A nanobody against a YceI-like protein

The binder covers a patch of beta strands and neighbouring loops, where aliphatic and aromatic side chains lie among charged ones. This surface belongs to a lipid/polyisoprenoid-binding YceI-like domain-containing protein from leotiomyceta.

Target sequence: MLRKFLILLCYSAAGALATKGVFNPPKGTSFLTIDYRVGFPMNVTTLDGEVAAVPIVSGTIKGRFNGHIVQNVSSSLEGELESDRGVFTSFDARYLFENDDGERILATVLGATSYSSKDLHGLGYATLRTTIKGLEWVNTAMFVAEWMGRYGGRGAEIEIFELTTGGRIDCDPIHAAFPPS

Starting nanobody: QVQLVESGGGLVQPGGSLRLSCAASGFDFDKYSMNWVRQPPGKGLEWVSGILQRVNIKTYADSVEGRFTIIRDNDKKMVYLQMTSLKTEDTAVYYCAKDKGWPPSLIGNLGYLDSEGQGTQVTVSS

In silico complex, binder last:
């Protein structure tokens, strides 16, 4: 049953007649969302431009983990990125997540934010580290983060997705698939 | 020392227009994002519009989008707010504000403002 379903999905993707490659696109599965607010930045002028240290004041986490961002130790570093394609900032964040039981996840995000007249939007690579029972698998998993904010507020939303293989286009099996099962 | 001087306020009827001006001095004007904020009677400050340094990206609060235009003249070190289709809820003291110039994600964050001027009164009433 399950093997039969997976074979159909593989051939369905090949039938889309997209640009030929080796792998189907990776798949993202929602892991958690964060609705957060930032505090006042402290800025540093560097040889390559300004970098802001932006603290987190509050953050509500929902999903496969429910809790909050720990303030005072959670922040992002946001620097200039040169681009001929628009306005971008680097985004280098470290967060400590905590639930009501005092259990913790250490999270990092490394990516970039794009800016328009209406909003800001970003994508990045994320890591999660923890010993929480039932979540040990996150230590070796691959994650991506996506975030969006609007001007005039102090908040934004982040969603973290687990990244998994889409499999090979030719349907040859991947025996050491990442992450391992 | 940073100085921001607003002008161009006044009394106008609903549906009318005004253009606010802000003269800036005492800092490297080109390096900073400039903003307009307002204080309605008996209320706290609210952000109205911002313009990013180095690029011509203009941002607006939802309540004024399509009616207000922010304009920056780096040669004259001036910021303008062209207001049209004014409503009674636009009545406020309007301030020109300099932020810390970085990061752009904080444009419109009132706690991020580095300094602001004395303000100019806009009154919209019949």

All structures and binding changes here are computed predictions, not measurements. Numbering runs sequentially along each chain, without an antibody scheme, and residues are the binder's unless marked as the target's. Each variant is compared with the parent, the best design so far.

In the presence of K58->S/N109->F/Y112->V, predicted binding appears diminished. In the parent, Y112 of CDR3 rests on target P41, while K58 and N109 only graze the surface. The variant has no reliable placement, so lost aromatic packing is just one possible cause.

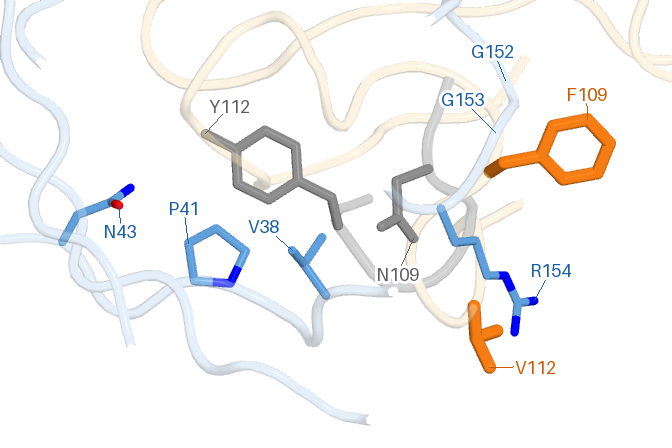
N109->F and Y112->V near target P41 and R154, with old side chains gray, new ones orange and target residues blue. Here and below, any dashes link polar atoms that lie close in one sampled model; the description keeps to bonds found in a majority of the models.

With S105->T/G108->L/G111->I, the modelled association seems to deteriorate. The parent's S105 hydrogen-bonds to target E78 and touches target Y115. Replacing two glycines may crowd or stiffen CDR3, but the new pose is too uncertain to tell.

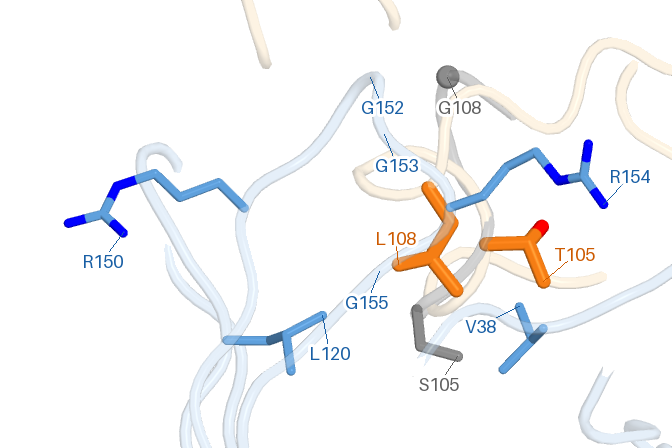
G108->L and S105->T, overlaid on the parent's pose, near target V38, L120 and G152.

The way I see it, I57->Y/W102->N is a predicted loss for binding. I57 normally contacts target V87 and S117, and W102 spreads across target E50, V51, A52, G79, E80 and T89. No clear binding mode remains. Asparagine probably cannot cover the indole's footprint, though either swap could contribute.

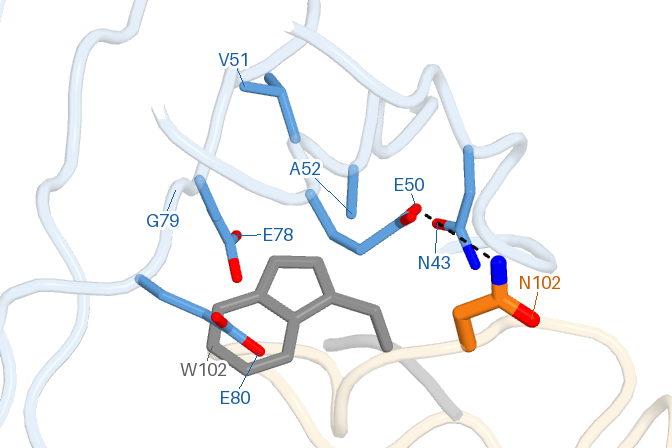
W102->N among target N43, E50, A52 and E80.

In the presence of Q53->N/V55->T/G111->E, computed binding appears unaffected. Threonine, similar in shape to valine, keeps the contact with target V87, and neither N53 nor E111 finds a steady partner. I57 adds a contact with target Y115, but the parent stays.

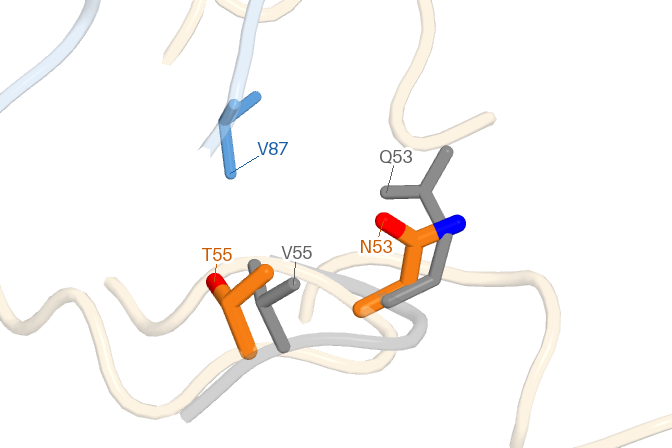
V55->T and Q53->N with target V87.

With R54->L/S105->R/Y112->R, the predicted association deteriorates sharply. Leucine cannot make R54's salt bridge to target E80, and long cationic side chains replace those touching target Y115 and P41. The variant docks too ambiguously to separate these effects.

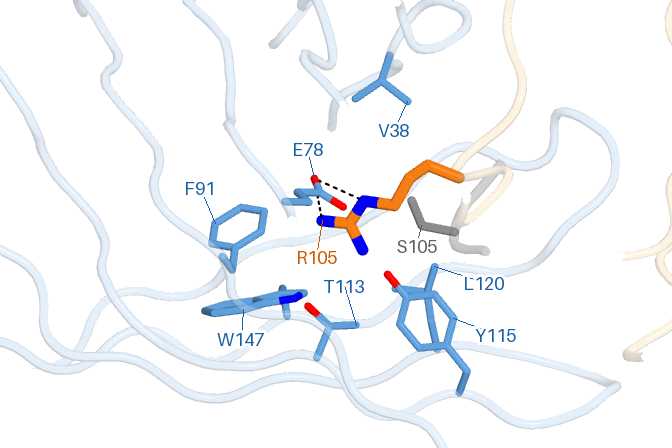
S105->R near target E78, Y115 and L120.

I read T59->N/P103->D/G108->Y as a large predicted loss. In the parent, T59 meets target S117 and Y151, and P103 sits against target P41, A52, V54 and E78. Aspartate plausibly suits that partly greasy, partly acidic spot poorly, although there is no dependable pose to check.

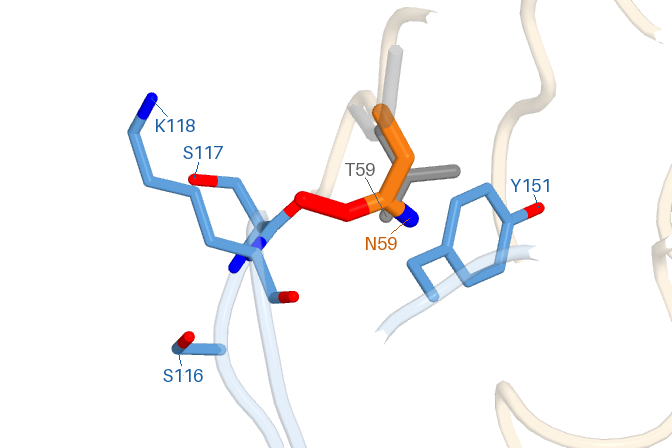
T59->N beside target S117 and Y151.

In the presence of W102->K/P103->F/N109->P, modelled binding appears greatly diminished. The swaps remove the indole that lies on the target strands and shift where prolines constrain CDR3. Both packing and loop shape may suffer, and the placement is unresolved.

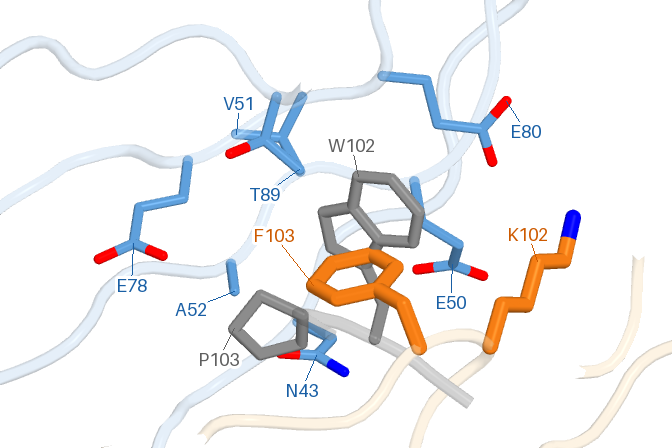
W102->K and P103->F, superposed on the parent's pose, with target E50, A52 and E78.

With P104->L/N109->F, the computed association seems to weaken. P104 lies against target T89 and Y115 in the parent, and its ring may also hold the turn in shape. The variant's contacts cannot be trusted, so this remains a guess.

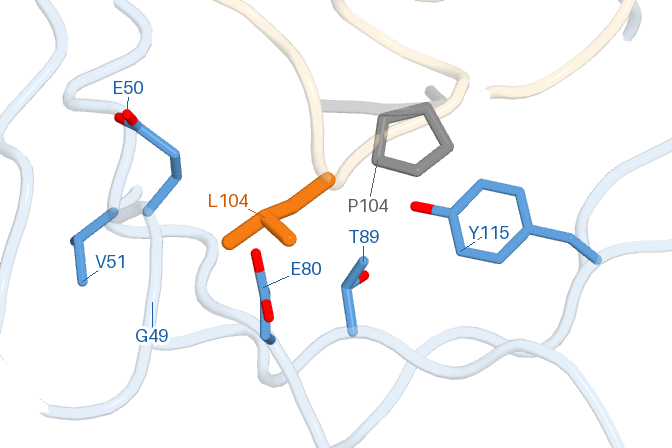
P104->L, overlaid on the parent's pose, near target T89 and Y115.

To me, W102->Y/I107->R/Y112->V is a large expected loss for binding. Two contacting aromatics shrink, and a charge arrives where I107 makes a backbone hydrogen bond with target G152. Without a settled pose, I cannot single out a cause.

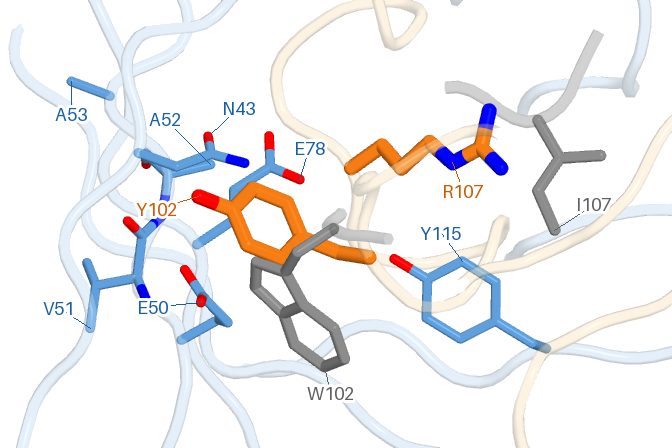
W102->Y and I107->R, placed on the parent's pose, with target N43, E50 and Y115.

In the presence of I107->R/G108->Y, predicted binding appears reduced. Both original residues lie by target G152. The backbone bond from 107 needs no particular side chain, but two bulky replacements may hinder such a close approach. The new arrangement is uncertain.

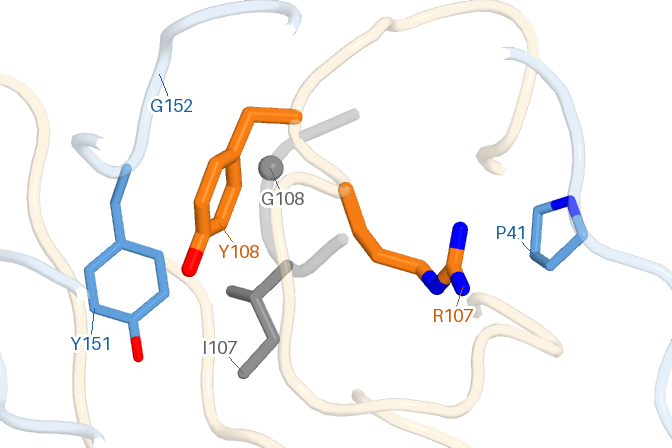
G108->Y and I107->R near target P41, Y151 and G152.

With W102->Y/I107->F/G108->T, the modelled association seems to deteriorate. The large ring on the target strands and the segment beside target G152 change together. Either could explain why no convincing pose emerges, and the starting design remains the parent.

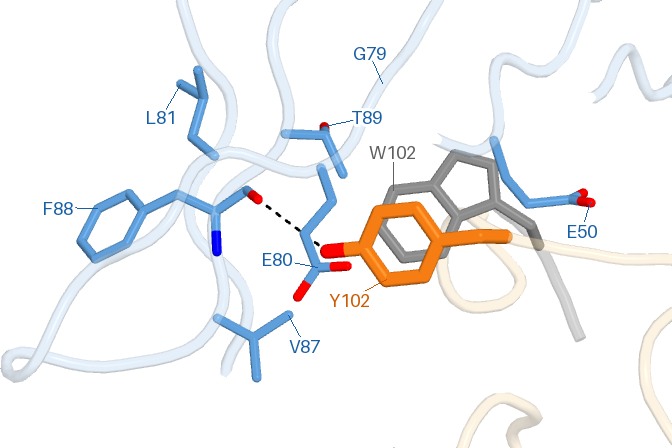
W102->Y with target E50, E80 and T89.

As I see it, S105->W/I107->L/G111->E is a predicted gain for binding. W105 keeps a hydrogen bond to target E78 and contact with target Y115 while also reaching target V38, P41 and V54, plus target L120. The indole seems to fill hydrophobic space that serine leaves empty, while still offering a donor. L107 retains the backbone bond to target G152 and adds packing against target Y151. E111 has no steady partner. Framework residues W47 and E65 lose packing contacts, yet all three swaps carry forward.

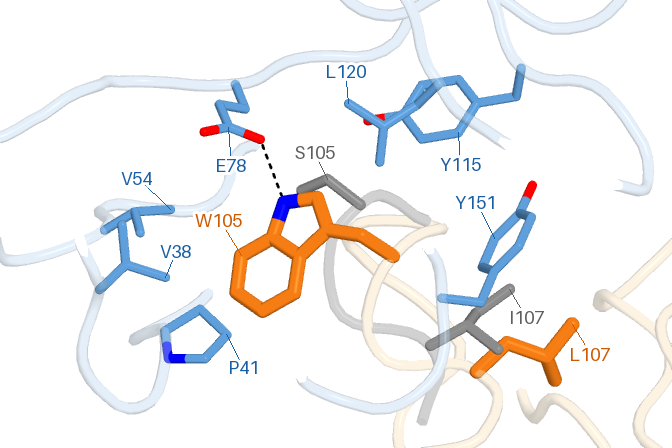
S105->W and I107->L among target P41, V54, E78, Y115 and Y151.

In the presence of R54->S/P103->A, computed binding appears enhanced. The salt bridge to target E80 disappears, and alanine only brushes target P41, where proline rested on target P41 and A52. These losses do not explain the gain. The binder may settle differently, since K58 gains a backbone hydrogen bond to target S117, W102 packs against target E78 and W105 reaches target A52, while a few other contacts lapse. This becomes the parent.

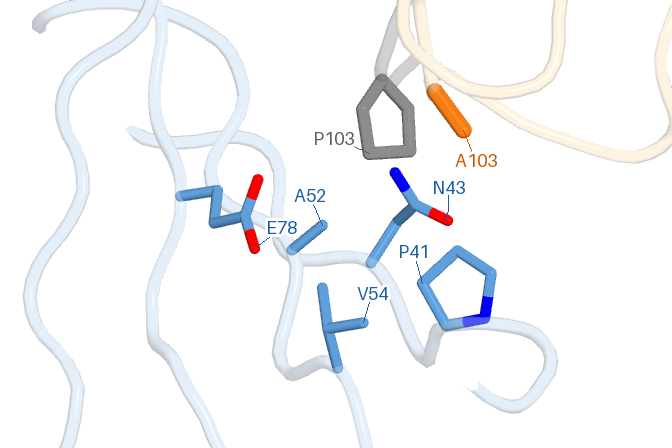
P103->A near target P41, A52 and V54.

With T59->I/G101->N/N109->D, the predicted association seems to improve. I59 touches target S117 as well as target Y151, and N101 hydrogen-bonds to target N43, which glycine only skimmed. D109 trades a hydrogen bond to the backbone of target G153 for a salt bridge with target R154 and packing against target F40. Together these apparently outweigh losing the L107 bond to target G152 and the W102 contact with target V51. All three swaps are kept.

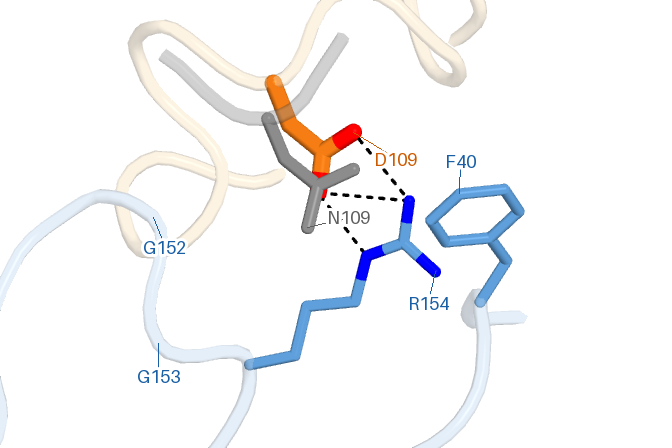
N109->D beside target F40, G153 and R154.

I take W102->L/L107->Y to be a large predicted loss. Leucine offers much less surface than the indole spanning the target strands, and tyrosine adds bulk by target Y151. Either may matter, as the variant finds no definite position.

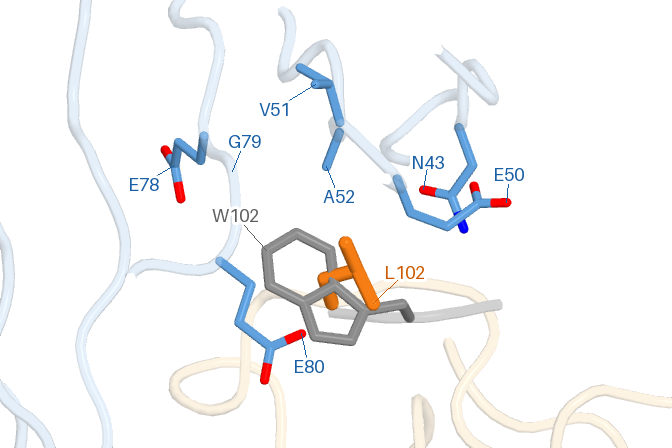
W102->L among target E50, A52, E78 and E80.

In the presence of L52->T/W102->Y, modelled binding appears much diminished. L52 in CDR2 rests on target V87 and Y115, whereas threonine scarcely reaches the valine. Y102 keeps the backbone bond to target N43 and packing with target E50, E80 and T89, but loses target A52, E78 and G79. N101 also loses its bond to target N43. Thinner packing at both swapped sites is the likely reason.

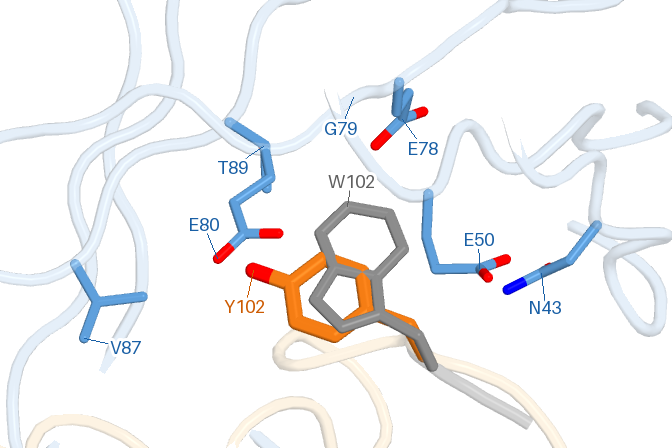
W102->Y with target N43, E50, E78 and T89.

With L52->Y/I57->L/Y112->V, the computed association deteriorates markedly. Y52 gains a hydrogen bond to target E80 but leaves target Y115. L57 keeps the same partners, and V112 holds target F40 but gives up target P41. The hydrogen bonds from K58 to target S117 and from N101 to target N43 also go, suggesting a wider disturbance that the new contacts cannot offset.

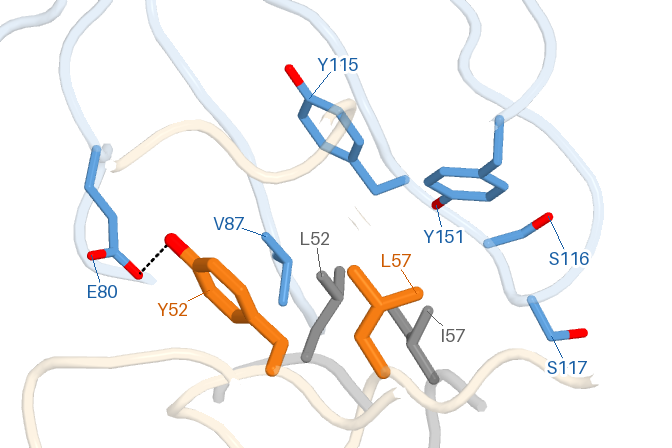
I57->L and L52->Y near target E80, V87 and Y115.

The way I see it, I59->T/D109->N/E111->G is a large predicted loss. All three restore starting residues. In the parent, both D109 and E111 lie against target F40 and form salt bridges with target R154, and their neutral replacements barely engage. T59 keeps the same partners, so I suspect the lost charges, although L52 and I57 also lose target Y115 and K58 loses its bond to target S117.

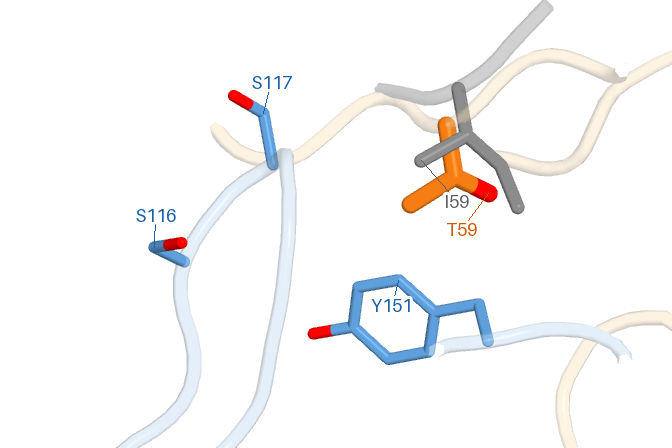
I59->T beside target S116, S117 and Y151.

The best design carries R54->S/T59->I/G101->N/P103->A/S105->W/I107->L/N109->D/G111->E. It is predicted to bind far better than the start, with a confidently modelled interface.

Final sequence: QVQLVESGGGLVQPGGSLRLSCAASGFDFDKYSMNWVRQPPGKGLEWVSGILQSVNIKIYADSVEGRFTIIRDNDKKMVYLQMTSLKTEDTAVYYCAKDKNWAPWLLGDLEYLDSEGQGTQVTVSS

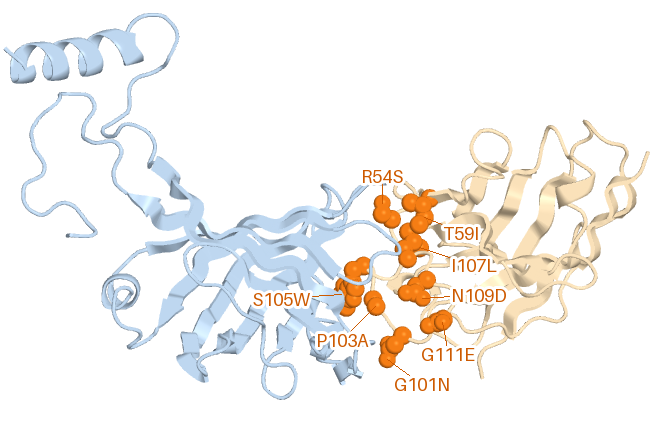
The final complex, with the target pale blue, the binder pale orange and side chains that differ from the start as orange spheres.

The predictions favor two tryptophans in CDR3: W102 across target E50, A52, E78, G79, E80 and T89, and W105 against target P41, A52, V54 and E78. Around them, they favor an amide at 101 for target N43 and acids at 109 and 111 for target R154. Nonpolar packing completes the interface, with L52 and I57 on target V87 and Y115, P104 on target T89 and Y115, I59 and L107 on target Y151, and L106 and Y112 on target F40 and P41. Small residues serve at 54 and 103, and the salt bridge to target E80 is dispensable.

They disfavor variants that replace W102, put larger residues at G108, trade Y112 for valine or arginine, change L52 to threonine or tyrosine, or remove the acidic pair. Every swap is tested alongside others, so these preferences are inferred from combinations.